Reshaping a minibinder against an orphan protein from Moritella

The target was an orphan protein from Moritella, or possibly one domain of it: MLAVEFEILVKDGLALVSRVKQEIRFIRSCNYTQASLDILHTASFNLDSVEDLLNYANELALKNNDVAGEKVLIASHAIKKVQSMLSRQFDAELDCESQPWFENVAANIGICA

The starting binder had 64 residues: SSVKRIIRRLVEMNSDEVIIAAIRRLLKEGLMDAETVEKLIEAVEEYKDNPKELIKAVEEIIKQ

In silico complex, binder last:
């Protein structure tokens, strides 16, 4: 995979994380039970940690470290778990713009693995 | 309490890499001291092949 293609893949992943965090803020504005707030807090914190992992993957790629792709794949699985949890708990529809990114991660990193 | 709940859910949901990133973020945000972070990272590395034992070790470390 070309370095510029990997950098774009990471940037698109970070944009997806940002959009899911925006959806969490919207759900939070509509849901005030303590259970809902705890779930949304955990989801937001998980996504912050995923952002850290994606940024780390980009650092590894800049150093030509061959495990950078693994970090993106791991991040993608974590993002999908958060989206699935939000969909189940709040009937949220979060997938409309995310599917191409998941497909790109699978195609570009799953093949290399 | 809410930190404990976050950690338990993260350990149950995620790979070691995401868990370590989350633990380091807790340190960065001042929600967890460096000694506890070191113990948690050591536990993740020690029990990476044994999720059941990892959960027990994490719960022991965070219970206070």
């Amino acid at each position: 995979m070309l370095a510029v293609e990997f950098e774009i893949l990471v940037k698109d992943g970070l944009a997806l994380v940002s959009r899911v965090k925006q959806e969490i803020r919207f759900i939070r504005s509509c849901n005030y039970t303590q259970a809902s707030l705890d779930i949304l807090h955990t989801a937001s914190f998980n996504l912050d940690s995923v952002e850290d992992l994606l940024n780390y993957a980009n650092e590894l790629a800049l150093k030509n470290n061959d495990v950078a792709g693994e970090k993106v794949l791991i991040a993608s699985h974590a993002i999908k778990k958060v989206q699935s949890m939000l969909s189940r708990q709040f009937d949220a529809e979060l997938d409309c713009e995310s599917q191409p990114w998941f497909e790109n991660v699978a195609a570009n990193i799953g093949i290399c693995a | 309490s809410s930190v404990k709940r976050i950690i338990r859910r993260l350990v149950e949901m995620n790979s070691d890499e995401v868990i370590i990133a989350a633990i380091r973020r807790l340190l960065k945000e001042g929600l967890m001291d460096a000694e506890t972070v070191e113990k948690l990272i050591e536990a993740v590395e020690e029990y990476k092949d044994n999720p059941k034992e990892l959960i027990k070790a994490v719960e022991e470390i965070i219970k206070q």

The site was a helical surface of the target, with F45 flanked by T42 and N46, the acidic D38, D48 and D52 nearby, and I74 lying between K71 and K81. The binder met it with its first two helices. Every structure and outcome here was computed by prediction, and none was measured. Each step made one or more swaps in the template, the best design up to that point, and was compared with it.

The substitution of E to D at position 29 was predicted to be neutral for affinity. In the binder's second helix, E29 had sat near the like charge of target D48, whereas the shorter D29 kept no regular contact. Easing that apparent repulsion brought no gain, and the template stayed.

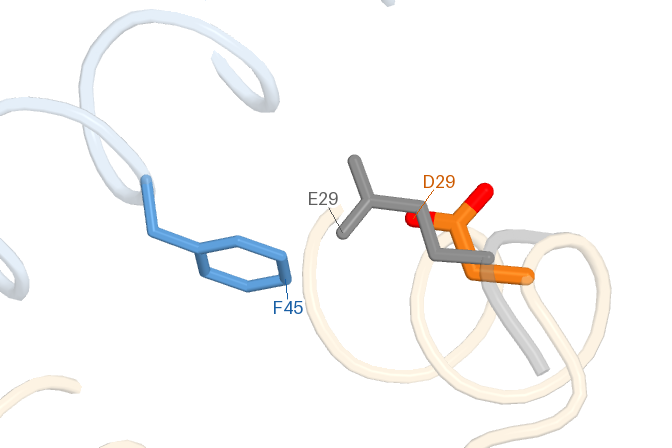
E to D at position 29 near target F45, with the old side chain gray, the new one orange and the target blue. Throughout, dashed lines are the polar contacts of just the one model drawn; the text counts only contacts that most of the models share.

M to T at position 13, with E to R at position 17, weakened predicted binding. Binder M13 had hydrogen-bonded through backbone to target K81, while E17 had rested against I74 and formed a salt bridge with K71. The variant could not be placed reliably. Arginine facing lysine was a plausible cause, though the threonine may have contributed. Both were dropped.

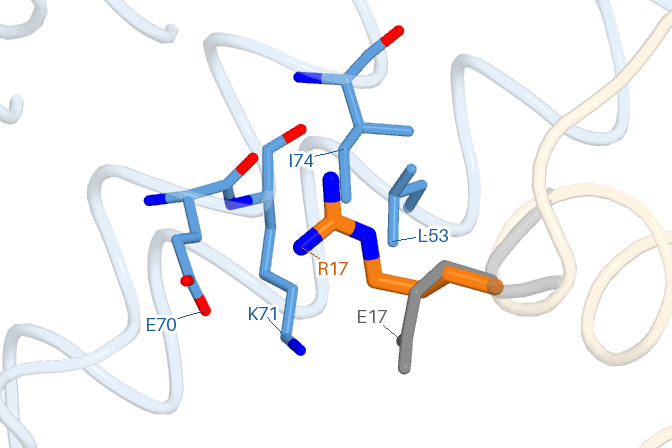
E to R at position 17, overlaid on the template's pose, with target L53, E70, K71 and I74.

For S to R at position 15 with R to Q at position 25, the model indicated impaired binding. The binder's loop residue S15 had only grazed target I74, but R25 had lain along F45, hydrogen-bonded to the backbone of D48 and paired with D52. Glutamine could not supply that charge, a possible reason for the loss, although the new pose was uncertain. The template stood.

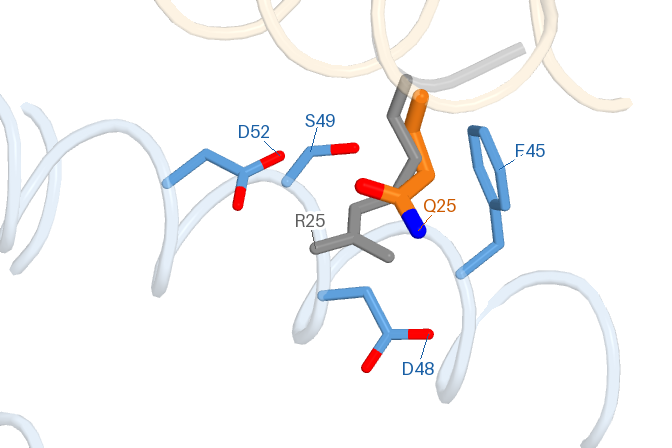
R to Q at position 25, overlaid on the template's pose, with target F45, D48, S49 and D52.

Within the binder's first helix, I to L at position 6 and R to E at position 9 increased predicted affinity. I6 had touched target F45, and L6, branching farther from the backbone, reached T42 as well. E9 hydrogen-bonded to T42, where R9 had simply leaned against it. The pair entered the template.

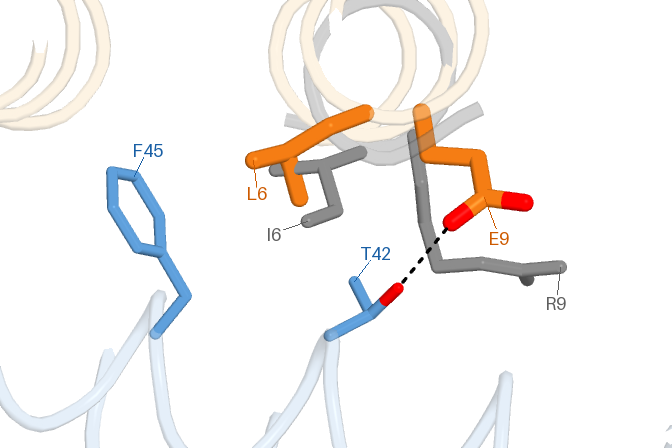
I to L at position 6 and R to E at position 9, with target T42 and F45.

The call for A to Q at position 21 with R to N at position 25 was that predicted binding went sharply down. Binder A21 had nestled against target S49, where glutamine may have been too large, and asparagine lacked the reach and charge of R25 toward D52. No dependable pose emerged, and both swaps were discarded.

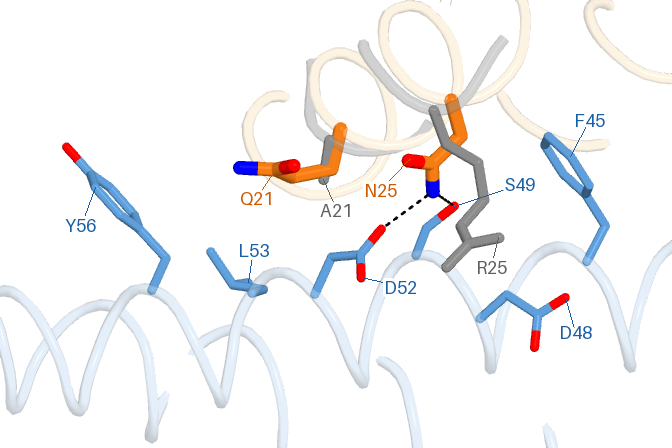
A to Q at position 21 and R to N at position 25, with target F45, D48, S49, D52, L53 and Y56.

The substitution of E back to R at position 9 enhanced predicted affinity. Binder R9 traded the hydrogen bond for packing against target T42. Elsewhere, binder M13 gained contact with target M85, and binder R5 lost some contact with D38. A positive charge may have suited the neighborhood of D38 better. This became the template, and since it differed from the start only by L6, the earlier gain could be credited to leucine.

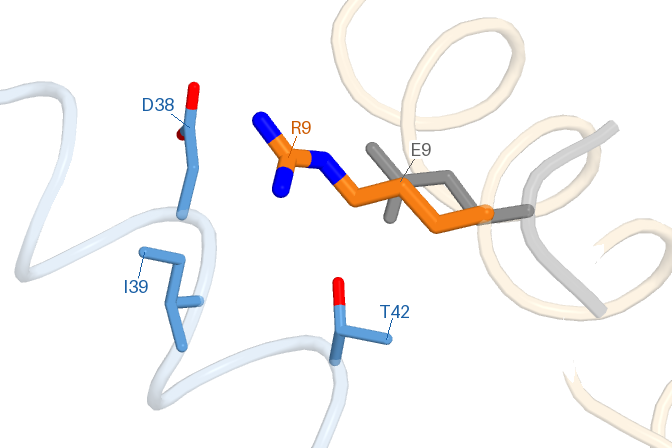
E to R at position 9, with target D38, I39 and T42.

N to S at position 14 had essentially no effect on predicted binding. Both small polar residues hydrogen-bonded from the binder's loop to target N46, which probably explained the tie. Binder L6 and L10 picked up target H41 and T42 respectively, while M13 lost M85. The template kept N14.

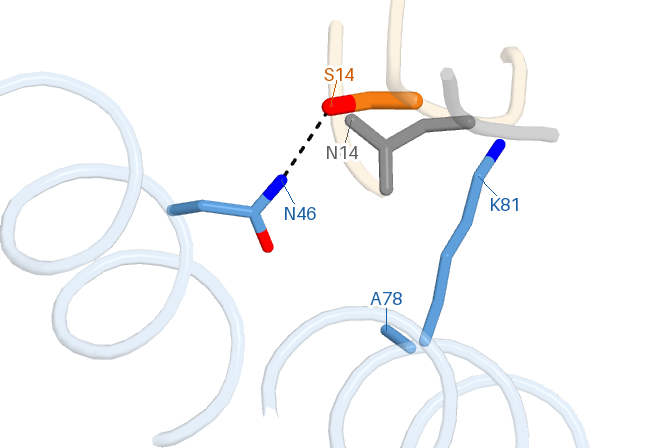
N to S at position 14, with target N46, A78 and K81.

For N to Q at position 14 with R to Y at position 25, the model indicated severely impaired binding. Glutamine lengthened the binder's link to target N46, and tyrosine put an uncharged ring where arginine had paired with D52. The pose was unreliable and neither swap was kept. Losing R25 had again accompanied a setback, though always alongside another swap.

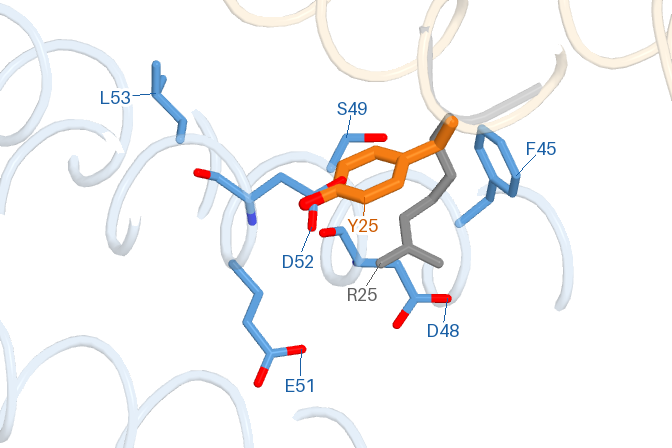
R to Y at position 25, overlaid on the template's pose, with target F45, D48, S49, E51, D52 and L53.

Within the binder, L to P at position 10 greatly decreased predicted affinity. L10 had pressed against target F45 and N46, and the variant found no trustworthy placement. Proline lacks the amide hydrogen a helix needs, so it probably distorted the first helix besides removing hydrophobic bulk. L10 stayed.

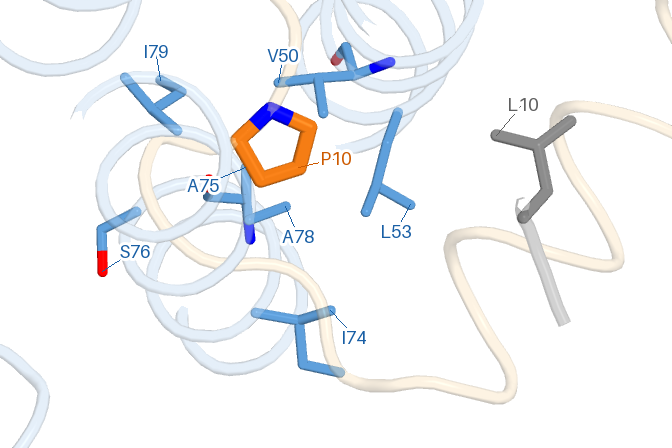
L to P at position 10, overlaid on the template's pose, with target V50, L53, I74, A75, S76, A78 and I79.

The call for E to D at position 17 was that predicted binding went up. Binder D17 retained the salt bridge with target K71 and the contact with I74, and added L53. The shorter acid seemed to fit more snugly without giving up its charge, and it joined the template.

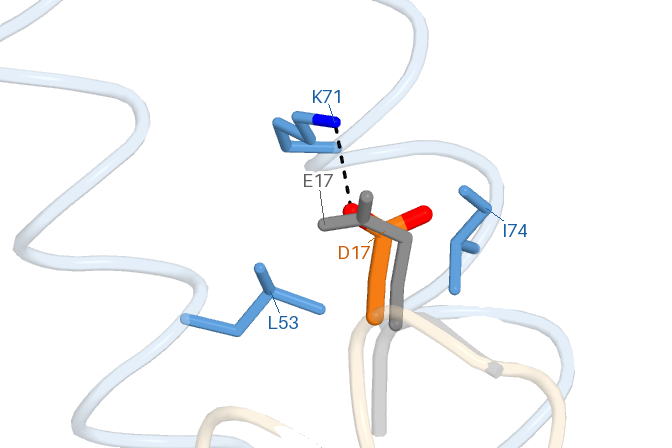
E to D at position 17, with target L53, K71 and I74.

The substitutions R to F at position 5 and A to G at position 21 markedly reduced predicted affinity. Phenylalanine could not replace binder R5's salt bridge with target D38. Glycine removed the methyl group facing S49 and may have loosened the second helix. With the pose in doubt, either could have been responsible, and both were abandoned.

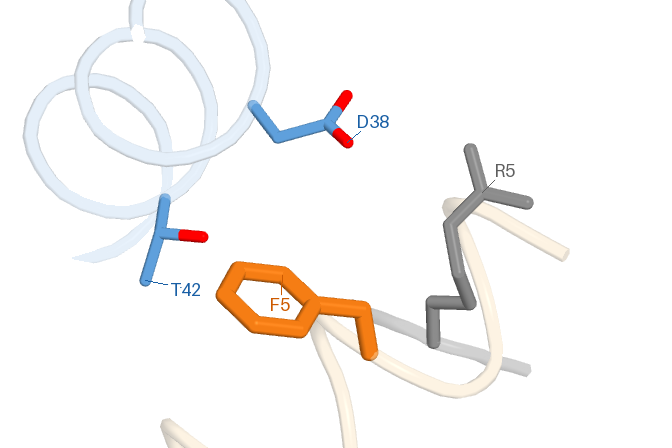
R to F at position 5, with target D38 and T42.

D to A at position 16 left predicted binding about the same. Neither residue, early in the binder's second helix, made lasting contact with the target, so probably little was at stake. The template was unchanged.

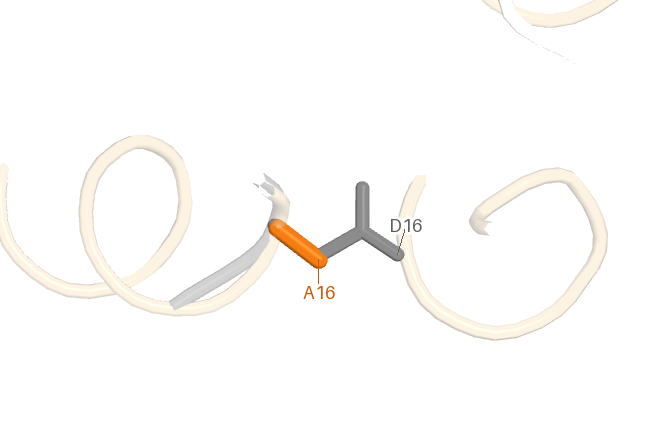
D to A at position 16, with no target residue close enough to draw.

For M to E at position 13 with S to P at position 15, the model indicated improved binding. Binder E13 kept the backbone hydrogen bond to target K81 but gave up M85, and P15 settled against I74, which serine had only brushed. Proline may have stiffened the loop, and glutamate may have complemented K81's charge, but their shares could not be separated. Both were carried forward.

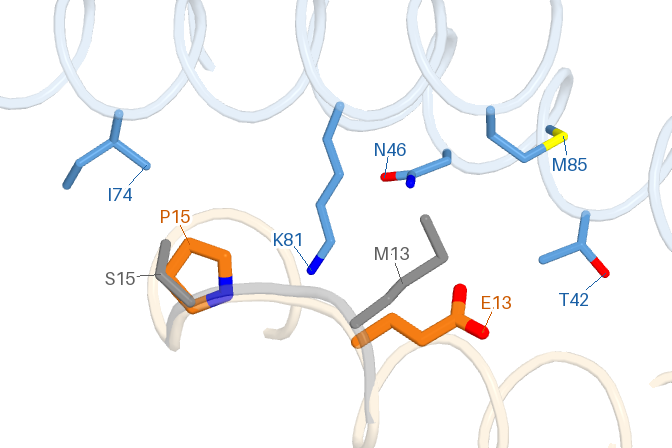
M to E at position 13 and S to P at position 15, with target T42, N46, I74, K81 and M85.

Within the binder, R to Q at position 9 and N to W at position 14 did not appreciably alter predicted affinity. Q9 stayed against target T42 and hydrogen-bonded to N46. W14 gave up asparagine's hydrogen bond but spread across N46, A78, K81 and V82. Meanwhile binder L10 lost F45 and N46, and E29 moved away from D48. Gains and losses may have cancelled, and the template stood.

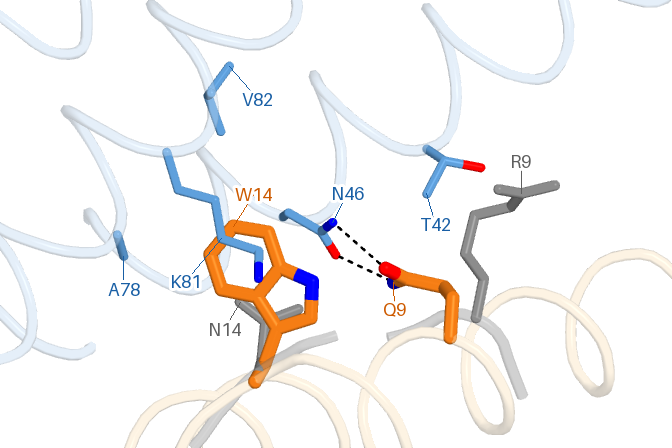
R to Q at position 9 and N to W at position 14, with target T42, N46, A78, K81 and V82.

The call for D to A at position 17 with L to G at position 26 was that predicted binding went far down. These swaps stripped the binder of the acid paired with target K71 and a leucine covering F45. Either loss could have mattered, and no credible pose remained. Neither was adopted.

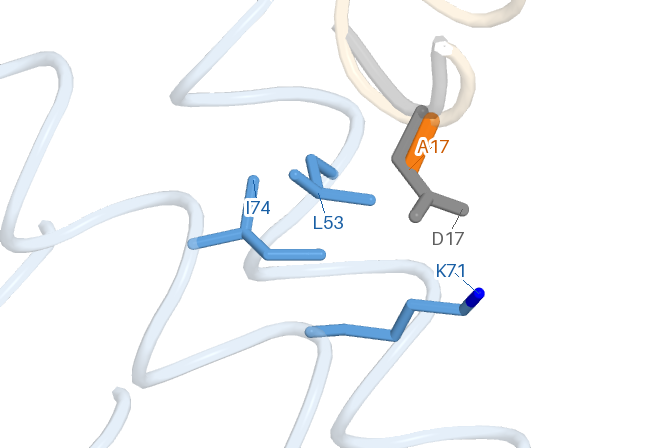
D to A at position 17, with target L53, K71 and I74.

The substitutions L to M at position 6 and V to A at position 18 strongly reduced predicted affinity. Binder M6 still met target T42 and F45. V18 had lightly touched N46, S49, V50, L53, I74 and A78, of which A18 reached only I74 and A78. Binder P15 also lost I74, and D17 lost its packing with L53 and K71. Valine may have supported this whole region, although methionine's part was not isolated. The template was retained.

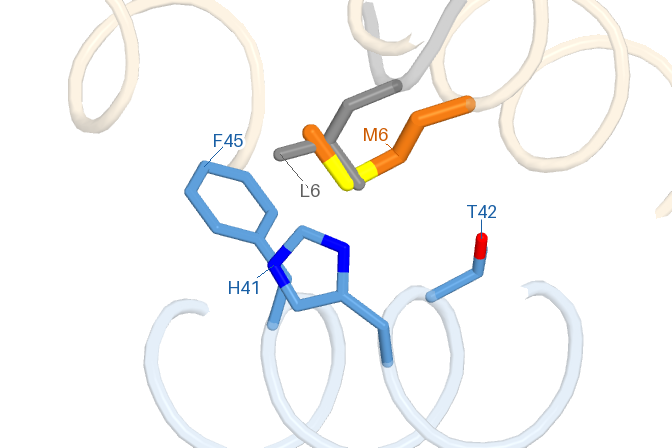
L to M at position 6, with target H41, T42 and F45.

The best design carried L6, E13, P15 and D17, and was predicted to bind far better than the start, with a confidently modelled interface: SSVKRLIRRLVEENPDDVIIAAIRRLLKEGLMDAETVEKLIEAVEEYKDNPKELIKAVEEIIKQ

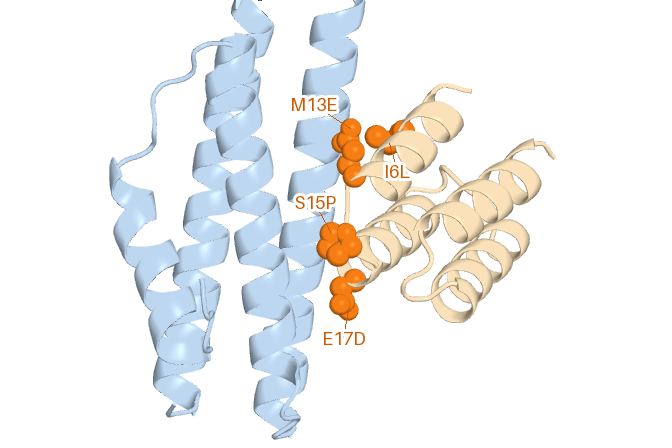
The final complex, with the target pale blue, the binder pale orange and the side chains that differ from the start as orange spheres.

The predictions favored a binder that surrounded target F45 with leucines at positions 6, 10 and 26, and placed arginine rather than glutamate at 9 beside T42. They favored a short acid at 17 for K71, and the pairing of E13 near K81 with P15 against I74. Position 14 accepted asparagine or serine at N46, while the swaps tried at 16 and 29 mattered little.

On the less direct evidence of paired swaps, they also favored keeping R25 opposite D52, A21 against S49, V18 and perhaps R5. The changes to avoid were proline at position 10 within the helix and, more tentatively, glycine in the second helix, a positive charge facing K71, and removal of the salt bridges to K71 and D52.